# Fitting a minibinder to translation initiation factor 2 subunit beta

A single tryptophan stood out in the binding site, on a helix it shared with charged and polar residues. It belonged to the target, translation initiation factor 2 subunit beta from Methanococcus vannielii, which also presented aromatic and aliphatic side chains near its N-terminus. The starting design was a helical minibinder of 94 residues.

Target sequence: MVDYFDYKELLKRARSQLPEVVFSDVRFEIPSADSFVEGNRTIIKNFKDIAKFMERDTHEFAKFVMKELGTAGDMEGNRLILQGKFGWRMVNEKIQNYVNEYVLCPECGKPDTKIIKEGRIHFLKCTACGAMKPLKSL

Starting binder sequence: GNGNSPAARQARMTRLLRILLGFARTPDRFERFMDSLIAFAKENSPLPFEFFRRLRRAVRKGELTRSEAALVLVVVADDSPVARRIIERAIAAQ

Predicted complex (target, then binder):
Amino acid sequence: MVDYFDYKELLKRARSQLPEVVFSDVRFEIPSADSFVEGNRTIIKNFKDIAKFMERDTHEFAKFVMKELGTAGDMEGNRLILQGKFGWRMVNEKIQNYVNEYVLCPECGKPDTKIIKEGRIHFLKCTACGAMKPLKSL
Amino acid sequence: GNGNSPAARQARMTRLLRILLGFARTPDRFERFMDSLIAFAKENSPLPFEFFRRLRRAVRKGELTRSEAALVLVVVADDSPVARRIIERAIAAQ
């Protein structure tokens, strides 16, 4: 009889029943935006931590999110402070859009990527499969 | 091999895990998947319904990561044909 509410035991079973190689895939999980609305502003408390997790420039990541939401904002410590009321789901949707365009490899789907500059053009370079995709200017 | 061999079972679990980890990468996609899962469970059976609702709550509270929830779902799908069918339906709805 399996206790479906004993998560520690279920996770232990998962480790015993699955090949070790699949657990490397478990490591890429973008932190949820910890966001809330305060007056006519939306505050994302852990914004810098999310950028650091993805190994991306916080300023460029913030610019993308502000553009996607059609608003202005400022970084304040770890926080991004946006003008306007944006729900948690919408904030995380825009973060997902950034990940899809600037983090995940279009060929193999892996997040093992970096942004490099060759001449005046930026590229998304995948270190797992070697693919390169030109990036449009922000 | 046959469909119940240890290798075939592991292959099915691995395939399911990779799909669910794809949903777990970002919070928005994971929430949409969990919403579908709970909705389909509500149509079918009270026990899977309560299990999926409590799992979503555990993730929202930070008691589990989304990837850990994916691992939990894989084990449950392996153990319960009812839960597996609901999970597969929710995947197809994405």

All structures were predicted, and all gains and losses in binding were computed from them rather than measured. Each variant was made by changing the best binder so far, called the template.

## 1. Phe51→Met

Phe51→Met, in the binder's third helix, left predicted binding about the same. Methionine lay against the target's Tyr4 and Phe5 as phenylalanine had, suggesting that a flexible hydrophobic chain could stand in for the ring. The template kept Phe51.

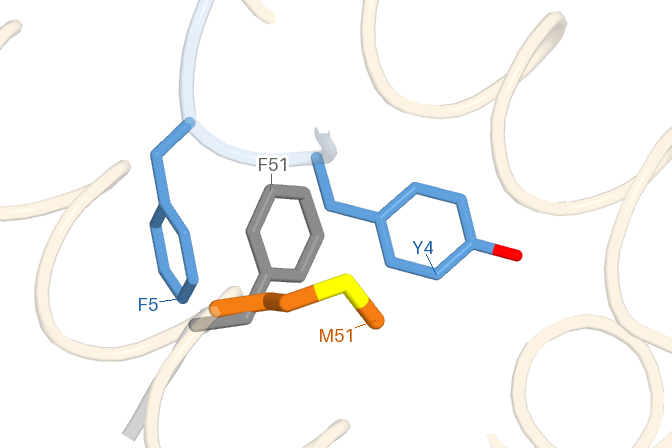
Phe51→Met beside target Tyr4 and Phe5, with the old side chain gray, the new one orange and target residues blue. Dashes in these pictures mark polar contacts in a single prediction; only those that persist from model to model count as bonds in the text.

## 2. Val72→Ile

Val72→Ile, in the fourth helix, brought neither a predicted gain nor a loss. Both side chains nestled against target Tyr7, Leu10 and Leu11. The extra carbon reached no new partner, and valine stayed.

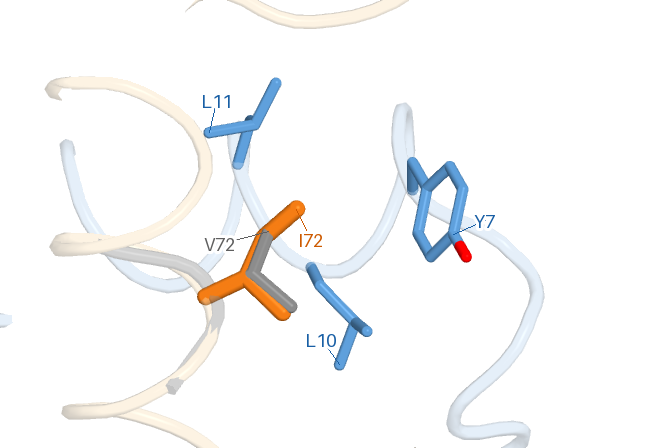
Val72→Ile with target Tyr7, Leu10 and Leu11.

## 3. Arg9→Gln

The prediction held steady with Arg9→Gln in the first helix. Arginine had sat near the target's Arg13, whereas glutamine only grazed target Gln17. Separating like charges can help, but this repulsion was probably weak. The change was not kept.

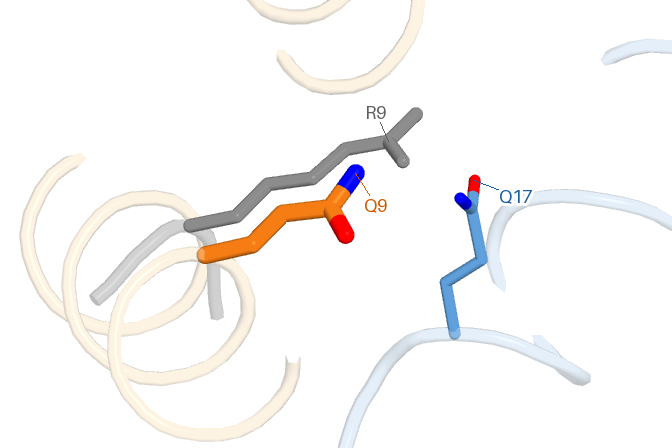
Arg9→Gln near target Gln17.

## 4. Ala7→Glu, Arg18→Glu and Asp28→Ser

Together, Ala7→Glu and Arg18→Glu in the first helix and Asp28→Ser in the second made no appreciable predicted difference. Binder position 7 had no stable contact either way, and Glu18 gave up the salt bridge to target Asp25. Ser28 hydrogen-bonded to target Glu93, where aspartate had rested against Asn92 and Glu93. These effects may have cancelled, or each may have been small. The template stood.

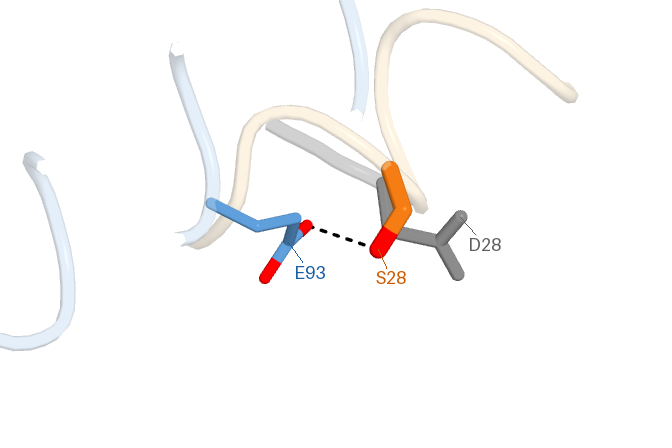
Asp28→Ser beside target Glu93, with the old binder laid onto the new pose.

## 5. Leu71→Tyr

Leu71→Tyr, in the fourth helix, produced a predicted loss. Leucine had fitted among target Leu11, Ala14 and Phe23, and tyrosine exchanged Ala14 for Val26. The binder's Arg18 and Leu21 also lost their contacts with target Asp25, so the larger, more polar ring may have disturbed the neighboring helix. Leucine was retained.

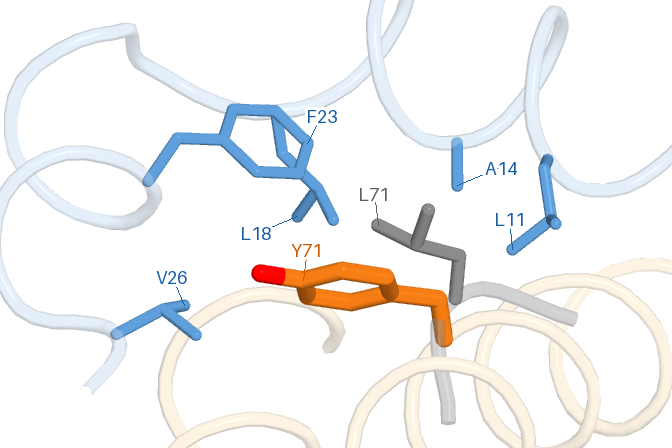
Leu71→Tyr among target Leu11, Ala14, Leu18, Phe23 and Val26.

## 6. Asp35→Gly, Leu64→Phe and Ser67→Trp

Combining Asp35→Gly, Leu64→Phe and Ser67→Trp caused a large predicted loss, and the variant was discarded. In the template, Asp35 in the second helix formed a salt bridge with target Arg89, and the loop residue Leu64 touched target Tyr7. Ser67, in the fourth helix, hydrogen-bonded to target Glu29 and the Val26 backbone.

The variant could not be placed reliably on the target, so its contacts were unknown. Tryptophan may have overfilled the serine's space, or glycine weakened its helix, but no change was tested alone.

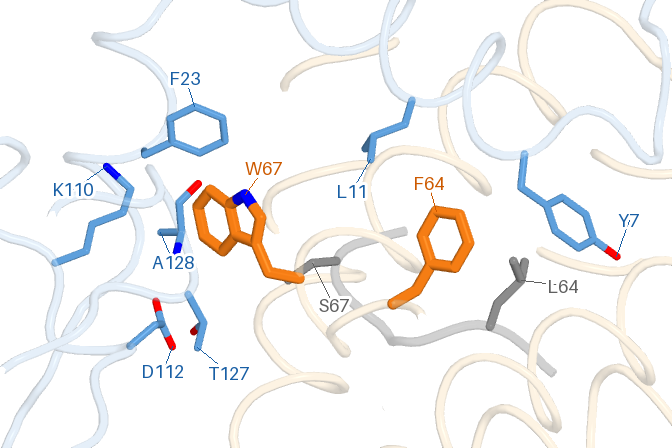
Ser67→Trp and Leu64→Phe, with target residues including Tyr7, Leu11 and Phe23.

## 7. Pro48→Leu

Pro48→Leu, in the third helix, gave a predicted gain. Neither residue made a stable target contact, so direct packing did not explain it. Elsewhere, binder Asp28 gained a salt bridge to target Arg89, while binder Arg25 left target Phe28, Ile30 and Gly109. Removing proline's backbone constraint perhaps let the binder settle differently. This variant became the template.

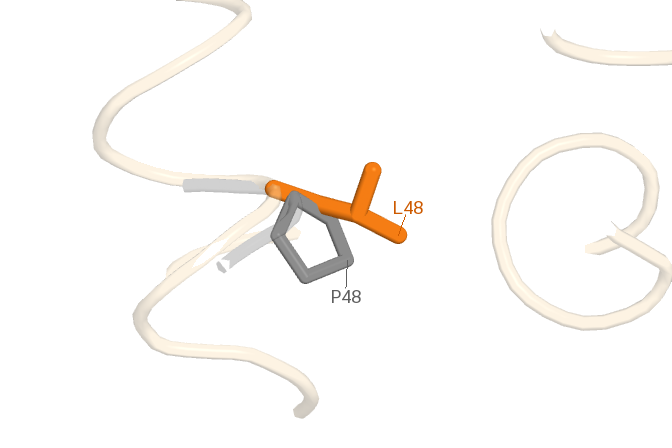
Pro48→Leu, with the old binder laid onto the new pose and no target residue near enough to draw.

## 8. Arg18→Glu, Pro27→Leu and Phe51→Met

The changes Arg18→Glu, Pro27→Leu and Phe51→Met led to a predicted loss. Reversing the charge at binder position 18 again broke the bridge to target Asp25. In the second helix, Leu27 kept proline's contacts with target Trp88 and Asn92 but traded Glu93 for Arg89. Met51 still met target Tyr4 and Phe5. The broken bridge was a plausible cause, although variant 4 had tolerated it. The template was unchanged.

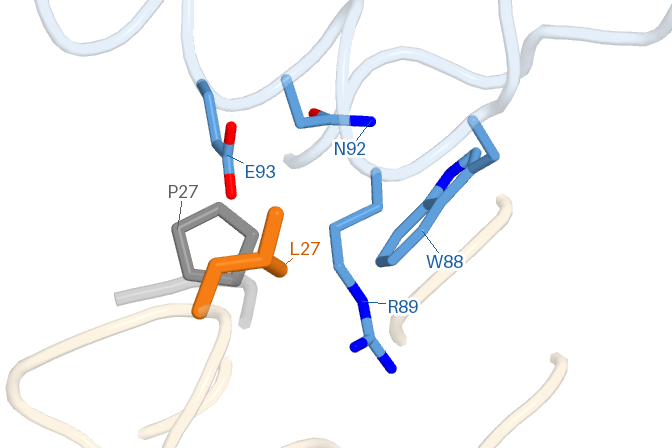
Pro27→Leu with target Trp88, Arg89, Asn92 and Glu93.

## 9. Arg18→Val, Val72→Ile and Val75→Tyr

Arg18→Val, Val72→Ile and Val75→Tyr together came out as a predicted loss and were dropped. In the fourth helix, Tyr75 added target Val2, Leu10 and Gln17 to valine's partners, Arg13 and Ala14. Binder Ile72 kept the same neighbors, and Val18 could not pair with target Asp25. The lost bridge or crowding by tyrosine may have outweighed the wider contact.

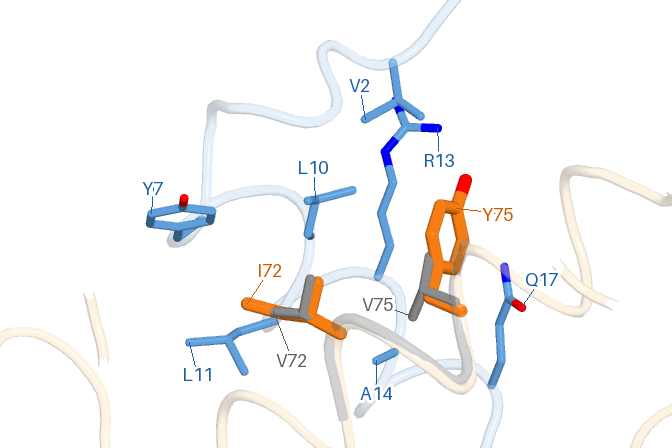
Val75→Tyr and Val72→Ile with target Val2, Tyr7, Leu10, Leu11, Arg13, Ala14 and Gln17.

## 10. Thr14→Val, Pro27→Leu and Phe51→Met

Thr14→Val, Pro27→Leu and Phe51→Met yielded a predicted gain, and all three entered the template. In the first helix, Val14 kept threonine's contact with target Val22 and added Pro19, a nonpolar pair likely to prefer a methyl to a hydroxyl. Leu27 lay against target Trp88 and Asn92. Met51 covered target Tyr4 and Phe5, joined at that patch by binder Leu47 and Leu48.

Variant 8 had shared two of these changes, so the difference lay in adding Val14, keeping Arg18, or both.

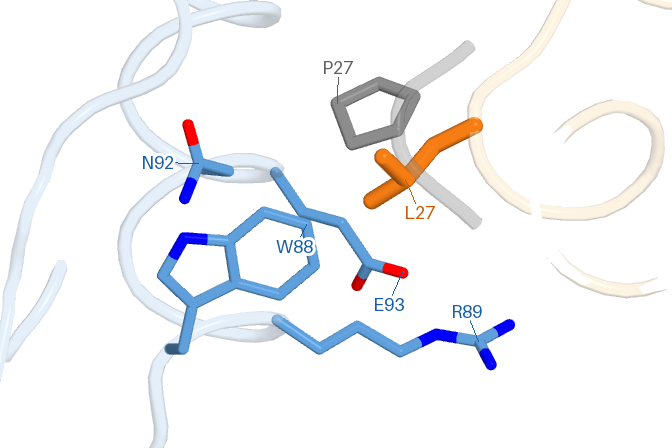
Pro27→Leu beside target Trp88, Arg89, Asn92 and Glu93.

## 11. Val14→Ile, Leu27→Arg and Met51→Tyr

With Val14→Ile, Leu27→Arg and Met51→Tyr, the predicted loss was large. The binder's Ile14 and Tyr51 retained the earlier partners, and tyrosine added a hydrogen bond to the target's Tyr4 backbone. Arg27 still touched target Trp88, but lost Asn92 and brought a positive charge close to Arg89. That repulsion was a likely contributor, though it was not isolated. None of the changes was kept.

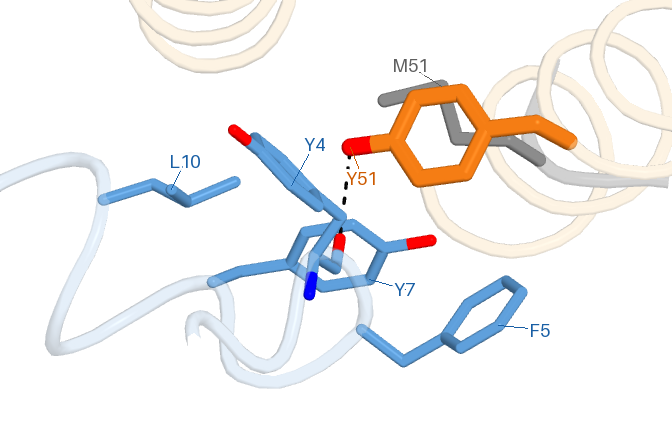
Met51→Tyr with target Tyr4, Phe5, Tyr7 and Leu10.

## 12. Gln10→Arg

Gln10→Arg, in the first helix, was neutral in the prediction and was not adopted. Glutamine had touched target Pro19 and hydrogen-bonded to the Gln17 backbone, while arginine merely brushed Gln17. Those contacts apparently contributed little.

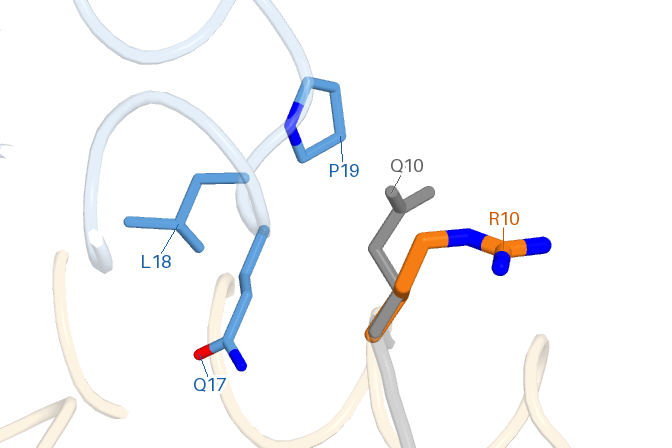
Gln10→Arg near target Gln17, Leu18 and Pro19.

## 13. Leu27→Pro

The reversion Leu27→Pro resulted in a large predicted loss. Proline touched target Asn92 but no longer Trp88, and binder Arg18 and Leu21 lost their hold on target Asp25. This single change showed that leucine mattered in this template, perhaps because its reach to the tryptophan steadied the whole pose. Leu27 stayed.

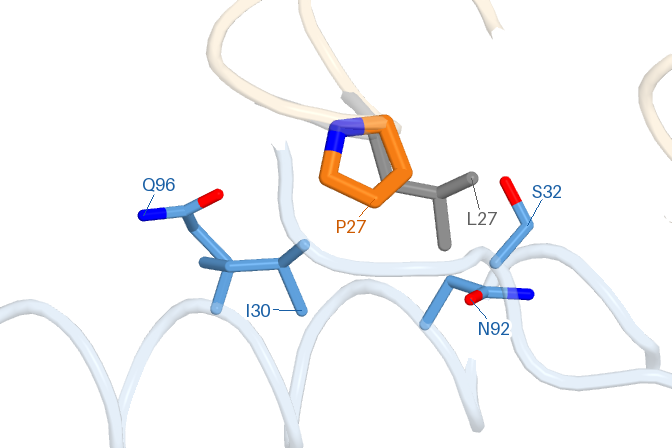
Leu27→Pro with target Ile30, Ser32, Asn92 and Gln96, the old binder laid onto the new pose.

## 14. Gln10→Phe

After Gln10→Phe, predicted binding was much as before. The ring only skimmed target Gln17, giving up glutamine's hydrogen bond and its contact with target Pro19. It seemed to find no pocket to fill, and the template stood.

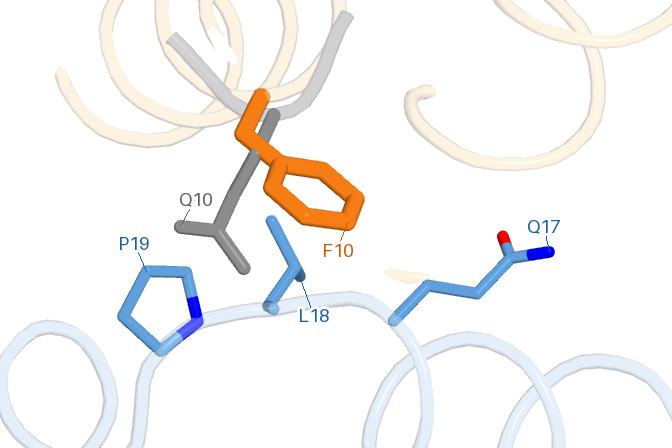
Gln10→Phe near target Gln17, Leu18 and Pro19.

## 15. Gln10→Met

Gln10→Met also left the prediction level. Methionine preserved the contact with target Pro19 without the hydrogen bond to Gln17. Three dissimilar replacements had now been tolerated, suggesting a permissive position at the rim of the interface. Glutamine remained.

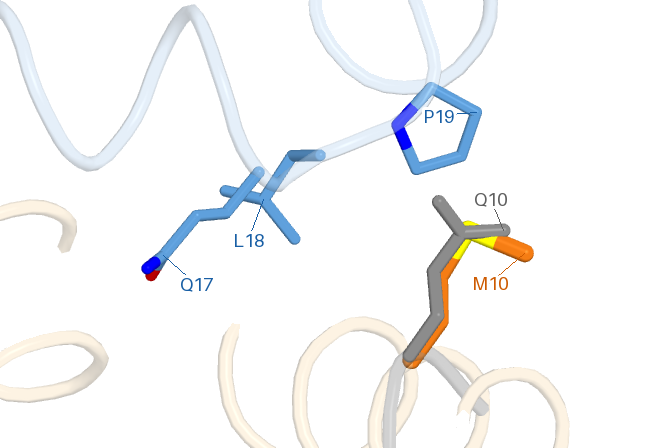
Gln10→Met near target Gln17, Leu18 and Pro19.

## 16. Met51→Ala

Shortening a side chain with Met51→Ala had no clear predicted effect. Alanine retained target Phe5 but could not reach Tyr4, which other binder residues probably covered well enough. This argued against methionine's packing as the source of the gain in variant 10, though the template kept it.

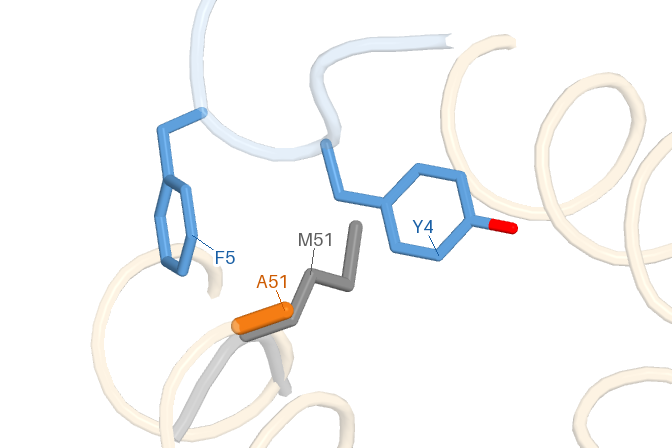
Met51→Ala beside target Tyr4 and Phe5.

## 17. Leu55→Phe

Leu55→Phe, in the third helix, roughly matched the template in predicted binding. Either side chain leaned on target Tyr7. Binder Asp79 gained a salt bridge to target Arg13 while binder Leu47 left target Tyr4 and Phe5, possibly an even trade. Leucine was kept.

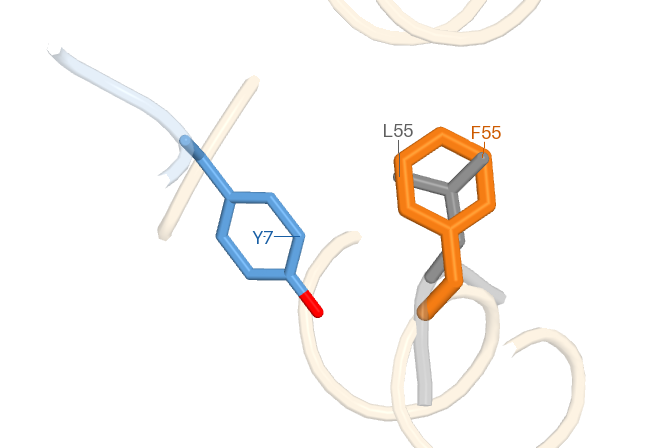
Leu55→Phe beside target Tyr7.

## 18. Ser80→Ala

Ser80→Ala, in the loop after the fourth helix, brought a slight predicted gain and was adopted. Both residues made only glancing contact with target Tyr4, so the contacts did not account for the difference.

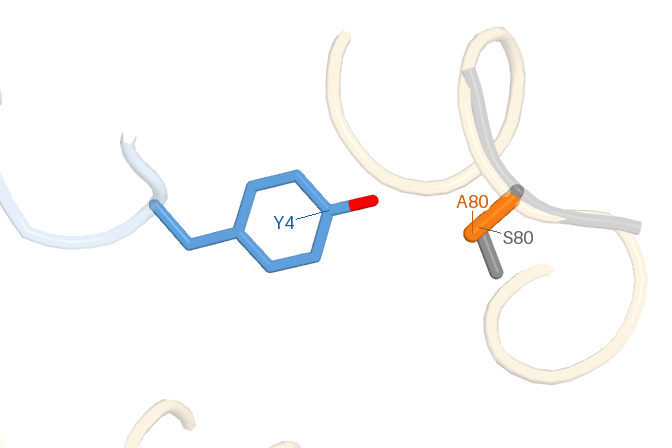
Ser80→Ala near target Tyr4.

## What this target wants from a binder

Variant 18 was the best design overall, with a large predicted gain over the start. It carried Thr14→Val, Pro27→Leu, Pro48→Leu, Phe51→Met and Ser80→Ala.

Final binder sequence: GNGNSPAARQARMVRLLRILLGFARTLDRFERFMDSLIAFAKENSPLLFEMFRRLRRAVRKGELTRSEAALVLVVVADDAPVARRIIERAIAAQ

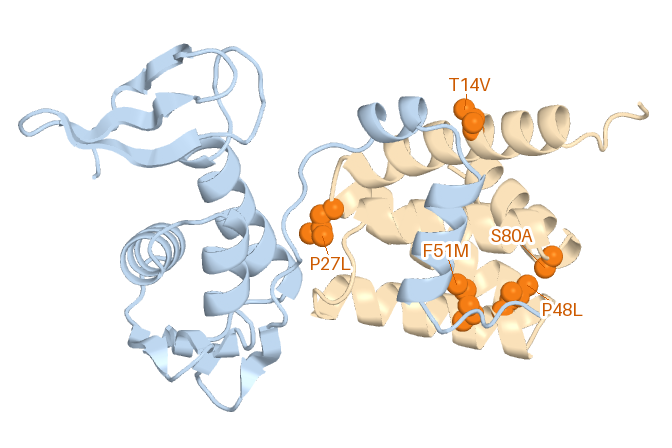
The final complex, with the target pale blue, the binder pale orange and side chains that differ from the start as orange spheres.

The predictions favored medium-sized hydrophobic side chains at the main packing sites. The clearest case was binder Leu27 against target Trp88 and Asn92. Binder Leu71 and Val72 covered the target helix around Leu11, and Val14, introduced alongside other changes, met target Pro19 and Val22. Leucine was also preferred to proline at binder position 48, apparently for an indirect reason.

The favored design surrounded this packing with complementary polar groups: binder Arg18 paired with target Asp25, Asp28 with target Arg89, and Arg66 and Ser67 with target Glu29. Binder positions 10 and 51 accepted varied side chains, while 55 and 72 each tolerated a larger hydrophobic one without benefit.

The predictions argued against returning binder position 27 to proline and against tyrosine at 71. With less certainty, because the changes came in groups, they also discouraged a positive charge at 27 beside target Arg89, large rings at binder positions 67 and 75, and giving up the binder's Arg18.